# Designing a minibinder against a nucleotidyltransferase family protein from Anaerolineae bacterium

Target sequence: MKTQTNVGLGIADIIGNKRDEVLALANKHGAYNVRVFGSVARNEAMPNSDVDFLVEWDFARISPWGGAGLDIELRELLGRSVDVVTIEDLHPLMRSSVLEEAITL

Starting binder: SMSPKEKRYRGYQGIKQGAKYAKDSEEGDELKEIADEYLELTQDYIENGGDLEELIEELLELIEEAPEIIDKVFNN

Here is the predicted structure of the unmutated complex.
């Protein structure tokens, strides 16, 4: 039986062929273990949806401005707003659902 | 203890998360403006260069505005 709901956008639509560029930008800024969560991970994204990234930081390598550069460069790369967080940045009630849905790039 | 870069990260994230938590409030709007200015200053430096030490001082000033606003978010 085939699903009838193919209208939402997912990783293939939003990230597409830019996966390696996303990972390179993350590494440049000291982030690793890059995952996508939220509407993009669930194939429910709208054309104007933010992209939610879950990362880990190597604070010895993080840039002087505290990671904000990654937000900027990912917005430029993907042409849409992004949200870059760690599990510790998330509200405790969201953590297990985010971890369950997150997709490793 | 925590390095200066880690402290700036946590300050910036606290502002972003506070703005999201208090979305549609005056305090949330103030925090969003601070986060947006933080990004604008950072982007200007990345694109146009300048004095890194001056950028860091400006970013710290923005982070230091937030604690009083964040206290209002969680105490009201």
């Amino acid at each position: 039986m085939k699903t009838q709901t193919n209208v939402g956008l997912g990783i293939a639509d939003i990230i597409g062929n830019k996966r390696d560029e996303v990972l390179a930008l993350a590494n440049k800024h000291g982030a690793y273990n890059v995952r996508v969560f939220g509407s993009v991970a669930r194939n429910e994204a709208m054309p104007n949806s933010d992209v939610d990234f879950l990362v880990e930081w190597d604070f010895a390598r993080i840039s002087p401005w505290g990671g904000a550069g990654l937000d900027i460069e990912l917005r430029e790369l993907l042409g849409r707003s992004v949200d870059v967080v760690t599990i510790e940045d998330l509200h405790p009630l969201m953590r297990s659902s985010v971890l369950e849905e997150a997709i490793t790039l | 203890s925590m390095s200066p870069k880690e402290k700036r990260y946590r300050g910036y994230q606290g502002i972003k998360q506070g703005a999201k938590y208090a979305k549609d409030s005056e305090e949330g709007d103030e925090l969003k403006e601070i986060a947006d200015e933080y990004l604008e200053l950072t982007q200007d430096y990345i694109e146009n260069g300048g004095d890194l030490e001056e950028l860091i001082e400006e970013l710290l000033e923005l982070i230091e505005e937030a604690p009083e606003i964040i206290d209002k978010v969680f105490n009201n």

All structures and outcomes described here were computed, and none came from a binding measurement.

## I46M

The I46M variant was predicted to bind more tightly than the starting design. In the binder's second helix, I46 had packed against W65 in a target loop. Methionine kept that contact and also reached G69 and E73 in the adjoining target helix, while binder I56 gained a contact with target P64. The longer, flexible side chain probably covered surface that branched isoleucine could not reach. I46M was carried forward.

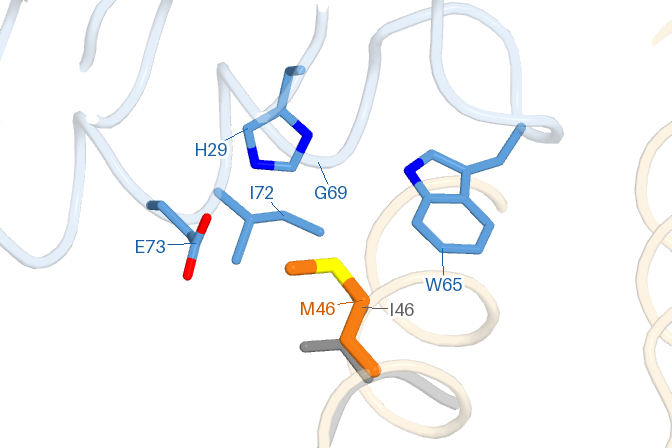
I46M beside target W65, G69 and E73, with the old side chain in gray, the new one in orange and target residues in blue. Only one of the repeated predictions is pictured each time, with dashes for its possible hydrogen bonds; the text goes by what most predictions agree on, which may be fewer bonds.

## Y12H/Q13L

With Y12H/Q13L swapped in, the binder was predicted to be far weaker than the best design so far. Both positions lie in its first helix. Y12 had rested on target A68 and hydrogen-bonded to D71, while Q13 had hydrogen-bonded to the backbone of target V84 and touched D89.

The variant could not be placed reliably on the target, so its contacts were unknown. Histidine offers a smaller, more polar ring, and leucine's side chain cannot form hydrogen bonds. Either change could have been responsible, and neither was kept.

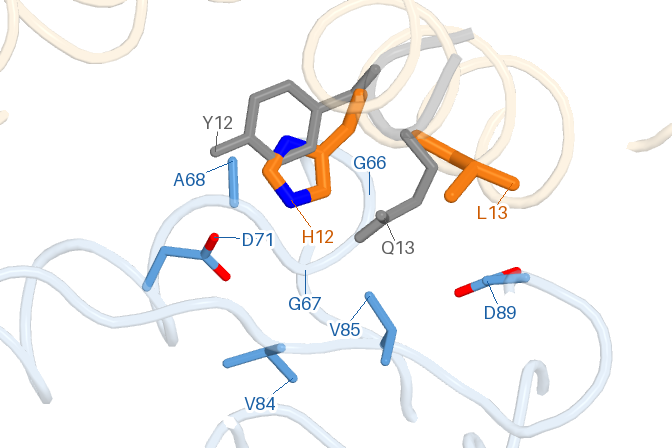
Y12H/Q13L with nearby target residues, including A68, D71, V84 and D89.

## K5R/Y12F

Introducing K5R/Y12F raised predicted binding. Near the start of the first helix, arginine preserved lysine's hydrogen bond to the backbone of target I62 and its packing against I62 and P64, and added contact with S63. F12 stayed against target A68 but, lacking a hydroxyl, gave up the hydrogen bond to D71.

That bond was evidently dispensable here, and a large hydrophobic ring seemed to suit the small methyl group of A68. The gain could not be assigned to either replacement alone. Both joined I46M in the best design so far.

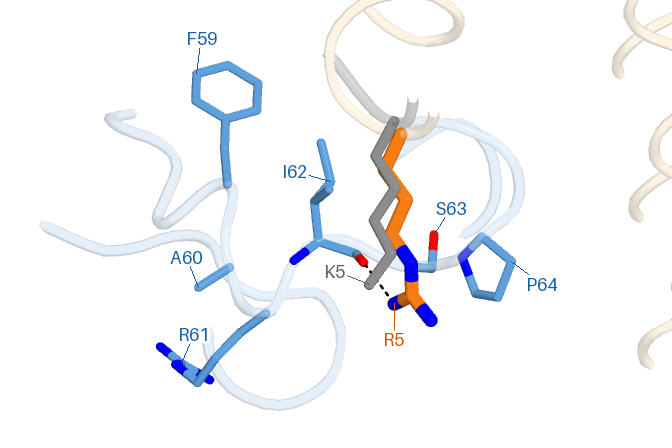
K5R beside the target loop containing I62, S63 and P64.

## I56L

The I56L variant was predicted to bind about as tightly as the best design so far. In the binder's third helix, leucine packed against target P64 just as isoleucine had, although binder L52 lost its own contact with that proline. The two isomers appeared to serve this nonpolar patch similarly well. I56 was retained.

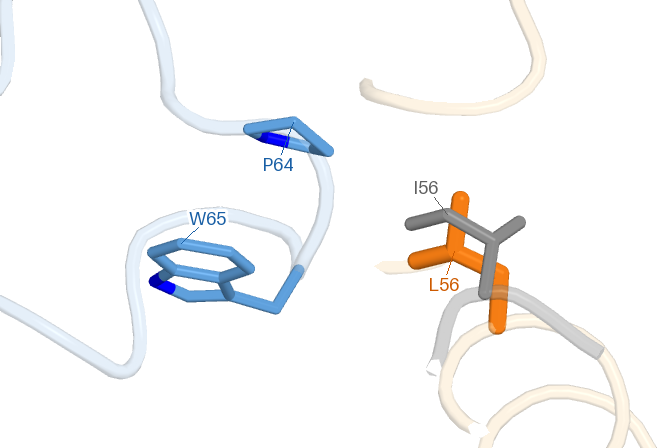
I56L next to target P64 and W65.

## K20A/L59A

Swapping in K20A/L59A gave a much weaker binder in the prediction. K20, in the first helix, had formed a salt bridge with D83 on a target strand, whereas alanine made no lasting contact. In the third helix, A59 still touched target W65, but with far less side chain than leucine.

The surrounding packing shifted too. Binder L41 and I56 gained contact with target W65 and binder T42 with A68, while binder M46 left W65 and I56 left P64. Losing a charge pair and thinning the cover around the tryptophan were both plausible costs. The pair was discarded.

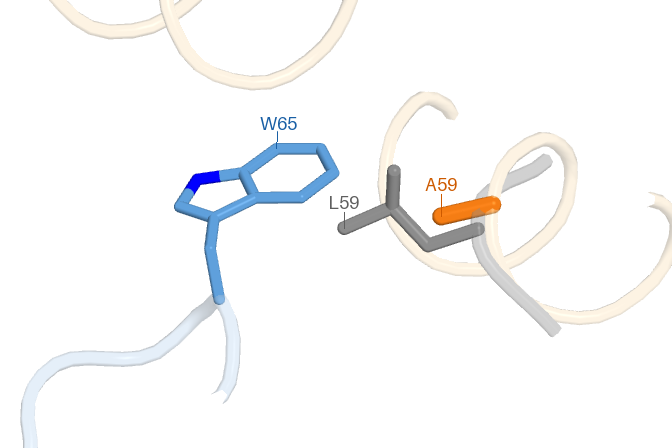
L59A beside target W65.

## K32Q

Introducing K32Q left predicted binding essentially unchanged. Neither lysine nor glutamine at this position in the second helix made a persistent contact with the target, which probably explained why removing the charge mattered so little. K32 stayed.

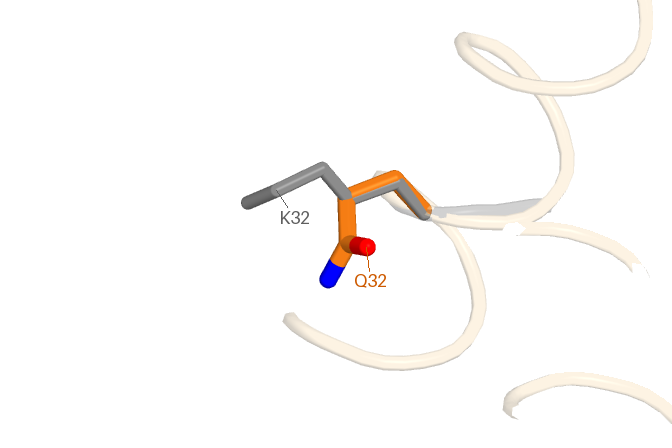
K32Q, with no target residue near enough to be shown.

## E6R/K16A

The E6R/K16A variant was predicted to bind far less tightly than the best design so far. In the first helix, E6 had packed against target F59. K16 had formed salt bridges with target D71 and D83 and a hydrogen bond to the V84 backbone.

No dependable bound arrangement emerged for this variant. Alanine could supply none of the lysine's polar interactions, making K16A a reasonable suspect, but the charge reversal at position 6 might also have contributed. Neither was adopted.

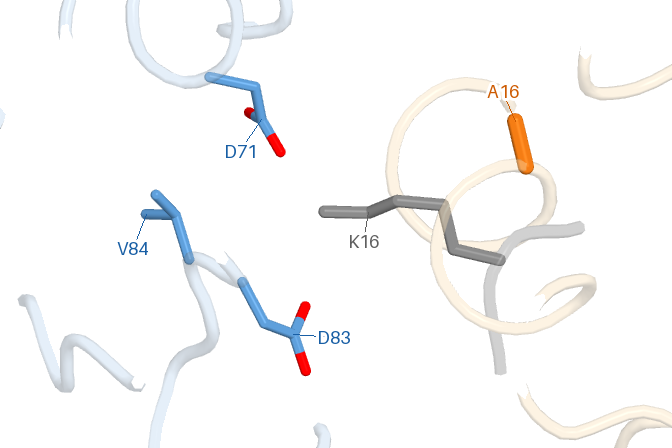
K16A near target D71, D83 and V84, with the variant superimposed on the earlier design's pose.

## E6Q/Y9W

With E6Q/Y9W in place, the binder was predicted to be weaker. Q6 packed against target F59 as glutamate had. Y9, about a turn along the first helix, had nestled against target W57, F59, I62 and G66 while hydrogen-bonding to W57 and D89.

Tryptophan kept the packing and added target T86, but lost the hydrogen bonds. This suggested that the pocket favored tyrosine's hydroxyl over extra ring surface, although an effect of E6Q could not be excluded. E6 and Y9 remained.

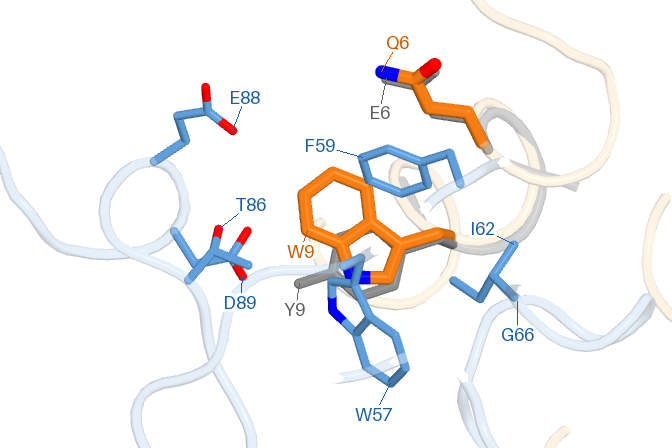
E6Q/Y9W among target residues including W57, F59, I62, T86 and D89.

## T42V

Introducing T42V made little difference to predicted binding. Valine has nearly the shape of threonine, and from the second helix it packed against the same target residues, W65 and I72. Binder M46 lost contact with W65. Shape seemed more important than the hydroxyl at position 42, and threonine was retained.

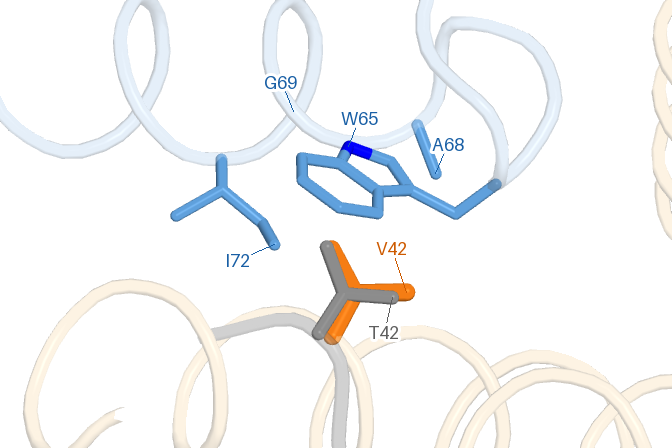
T42V near target W65, A68, G69 and I72.

## K16G/L59M

The K16G/L59M variant was expected to bind much less tightly than the best design so far. Glycine lost the lysine's links to target D71, D83 and V84, while M59 continued to pack against target W65. Binder T42 gained contact with target A68, and binder I56 lost P64.

Both variants that removed K16 had thus suffered large predicted losses, consistent with a need for positive charge between the target's aspartates. Glycine could also have loosened the helix. However, each variant carried a second replacement, so K16 was never tested alone. This pair was dropped.

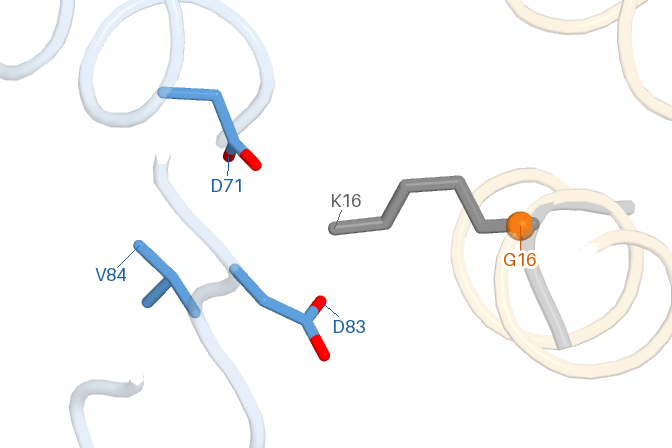
K16G facing target D71, D83 and V84.

## L39Q/Y45L

Swapping in L39Q/Y45L produced a far weaker binder in the model. Both positions belong to the second helix. L39 had packed against target I72, but glutamine only grazed I72 and D71. L45 still met target W65, though without tyrosine's broad aromatic face. Again, binder T42 gained target A68 and binder I56 lost P64.

Poorer nonpolar coverage of I72, W65 or both could have accounted for the loss. Neither replacement was kept.

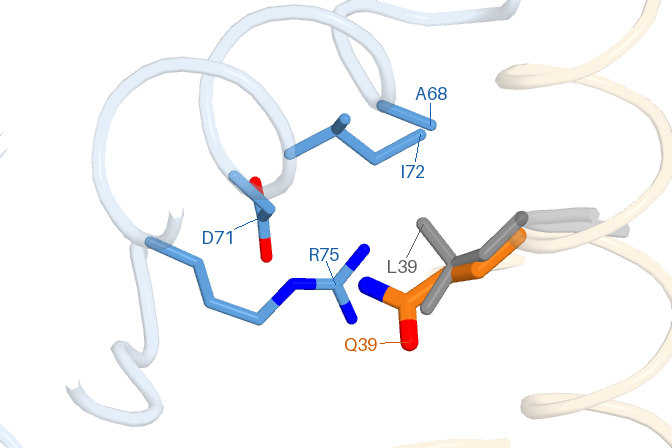
L39Q near target A68, D71, I72 and R75.

## L39D/L52H

Introducing L39D/L52H sharply lowered predicted binding. Aspartate traded leucine's packing on target I72 for a salt bridge with R75. In the third helix, L52 had contacted target P64 and W65, while histidine reached only P64. Binder R5 also lost target S63 and binder M46 lost W65, although binder T42 gained A68.

The new salt bridge did not rescue the variant, perhaps because polar side chains now occupied positions facing hydrophobic surface. Both leucines stayed.

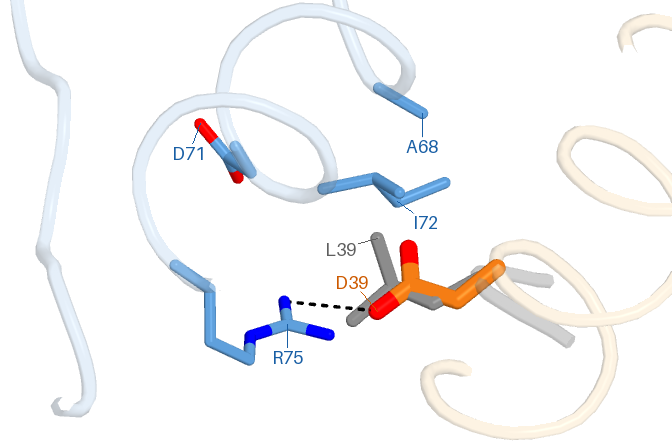
L39D beside target D71, I72 and R75.

## R5E/L39F

The R5E/L39F variant was predicted to bind about as well as the best design so far. E5 still touched target I62 but lost arginine's backbone hydrogen bond and its contacts with S63 and P64. F39 kept target I72 and spread onto A68 and D71.

A gain at one position might have offset a loss at the other, or both changes might have been minor. Either way, position 39 accommodated a larger hydrophobic residue in this pairing. The variant was not carried forward.

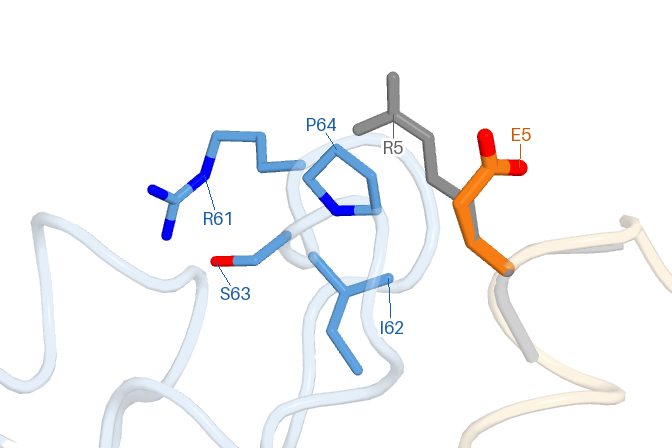
R5E alongside target R61, I62, S63 and P64.

## L39Q/Y45W

Swap in L39Q/Y45W, and the modelled binder ended up weaker. Glutamine again gave up leucine's packing, merely brushing target D71, I72 and R75. W45 packed against target W65, while binder M46 lost that contact.

The predicted loss was smaller than with L39Q/Y45L. Since those variants differed only at position 45, tryptophan apparently served better there than leucine, plausibly by presenting an aromatic face to target W65. The comparison did not show whether it matched tyrosine. L39 and Y45 were retained.

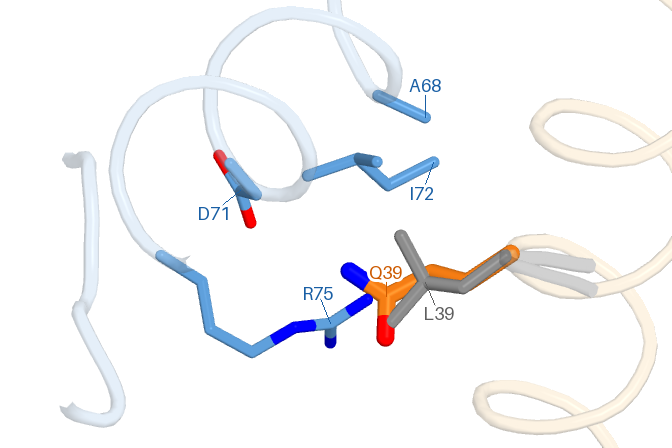
L39Q with target A68, D71, I72 and R75 nearby.

## E47R

Introducing E47R left predicted binding about where it was. In the second helix, E47 had sat near the like charge of target E76, and arginine turned this into a salt bridge. The contacts alone did not explain the lack of benefit, though charge pairs exposed to water often contribute little. E47 stayed.

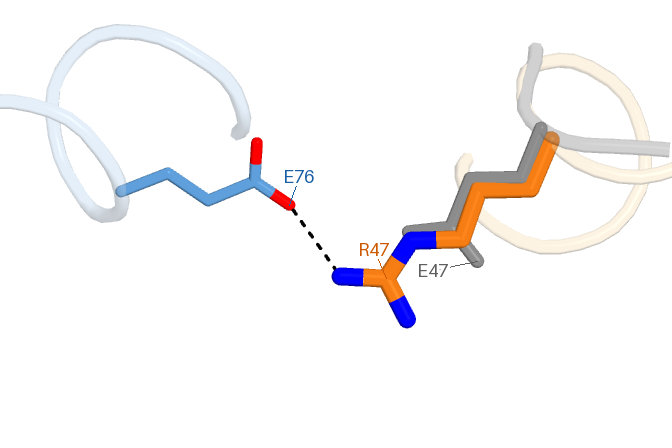
E47R next to target E76.

## G14A/V73I

The G14A/V73I variant was predicted to bind more tightly than the best design so far. Position 14 lies in the first helix and position 73 in the third, and neither held a stable contact with the target before or after replacement.

Any explanation was therefore indirect. Alanine favors a helix more than glycine does, and isoleucine might have filled space within the binder, so either could have steadied its binding shape. Both were carried forward.

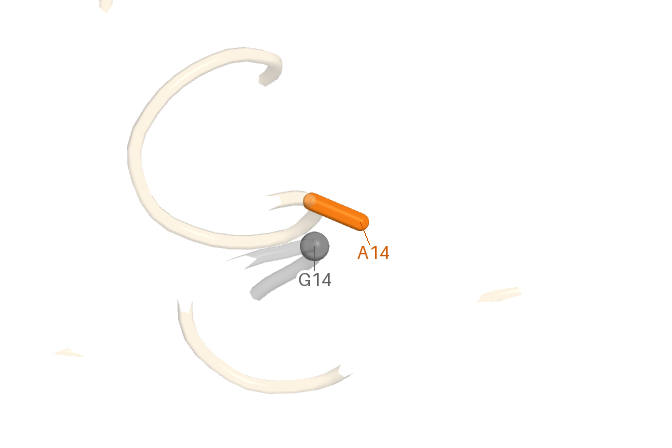
G14A, with no target residue close enough to appear.

## L52M

With L52M swapped in, the binder was predicted to perform much like the best design so far. Methionine kept leucine's contact with target P64 but lost W65, as did binder M46. Those same contacts had been lost in L39D/L52H, so their loss alone seemed insufficient to explain that variant's large drop. L52 was retained.

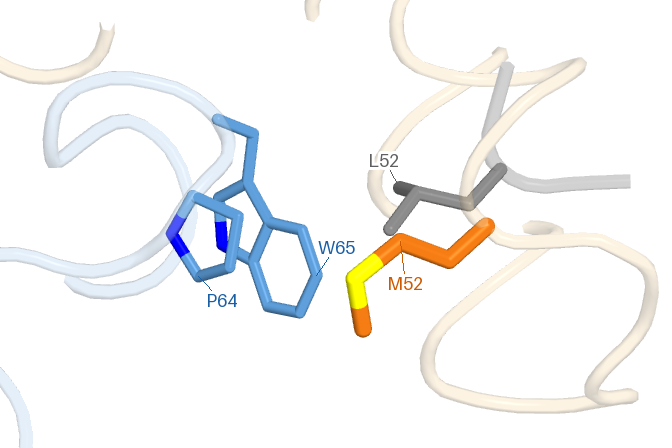
L52M beside target P64 and W65.

## The final design

The best design overall combined K5R/Y12F/G14A/I46M/V73I. It was predicted to bind far better than the starting design, with a confidently modelled interface.

Final binder: SMSPREKRYRGFQAIKQGAKYAKDSEEGDELKEIADEYLELTQDYMENGGDLEELIEELLELIEEAPEIIDKIFNN

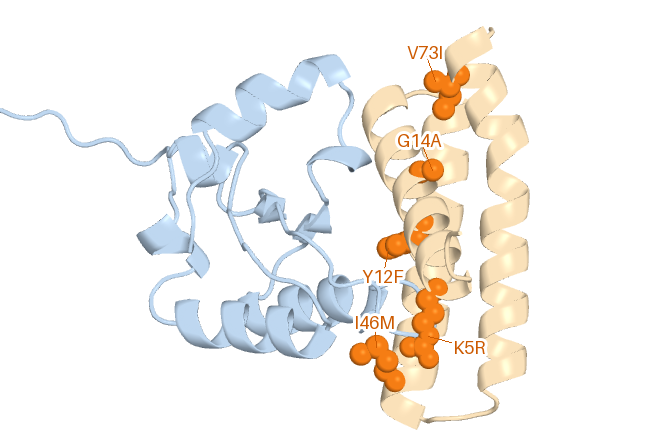
The final complex, with the target in pale blue, the binder in pale orange and side chains that differ from the start as orange spheres.

## What the predictions favor for this target

The predictions favored a largely hydrophobic surface around target P64, W65 and I72, supplied by binder L39, T42, Y45, M46, L52, L55, I56 and L59, with Y38 hydrogen-bonding to the W65 backbone. Methionine at binder position 46 was the only improvement traced to a single replacement. Position 39 appeared to need a hydrophobic side chain and position 45 to prefer an aromatic one, while 42, 52 and 56 tolerated conservative changes.

Along the binder's first helix, the favored arrangement placed K16 against target D71 and D83, and K20 against D52 and D83. Y9 combined ring packing with hydrogen bonds to target W57 and D89, F12 covered A68, and Q13 hydrogen-bonded to the V84 backbone. R5 and R8 engaged the target loop's backbone, although R5 could be replaced when F39 was present. Away from the interface, the A14/I73 pair was favored, possibly for supporting the fold.

The predictions argued against removing binder K16 or K20, putting polar residues at 39, enlarging Y9, combining Y12H with Q13L, or cutting back the side chains around target W65. These cautions all rested on paired replacements, so individual responsibility remained uncertain. An added salt bridge to target R75 or E76 was not enough to improve predicted binding.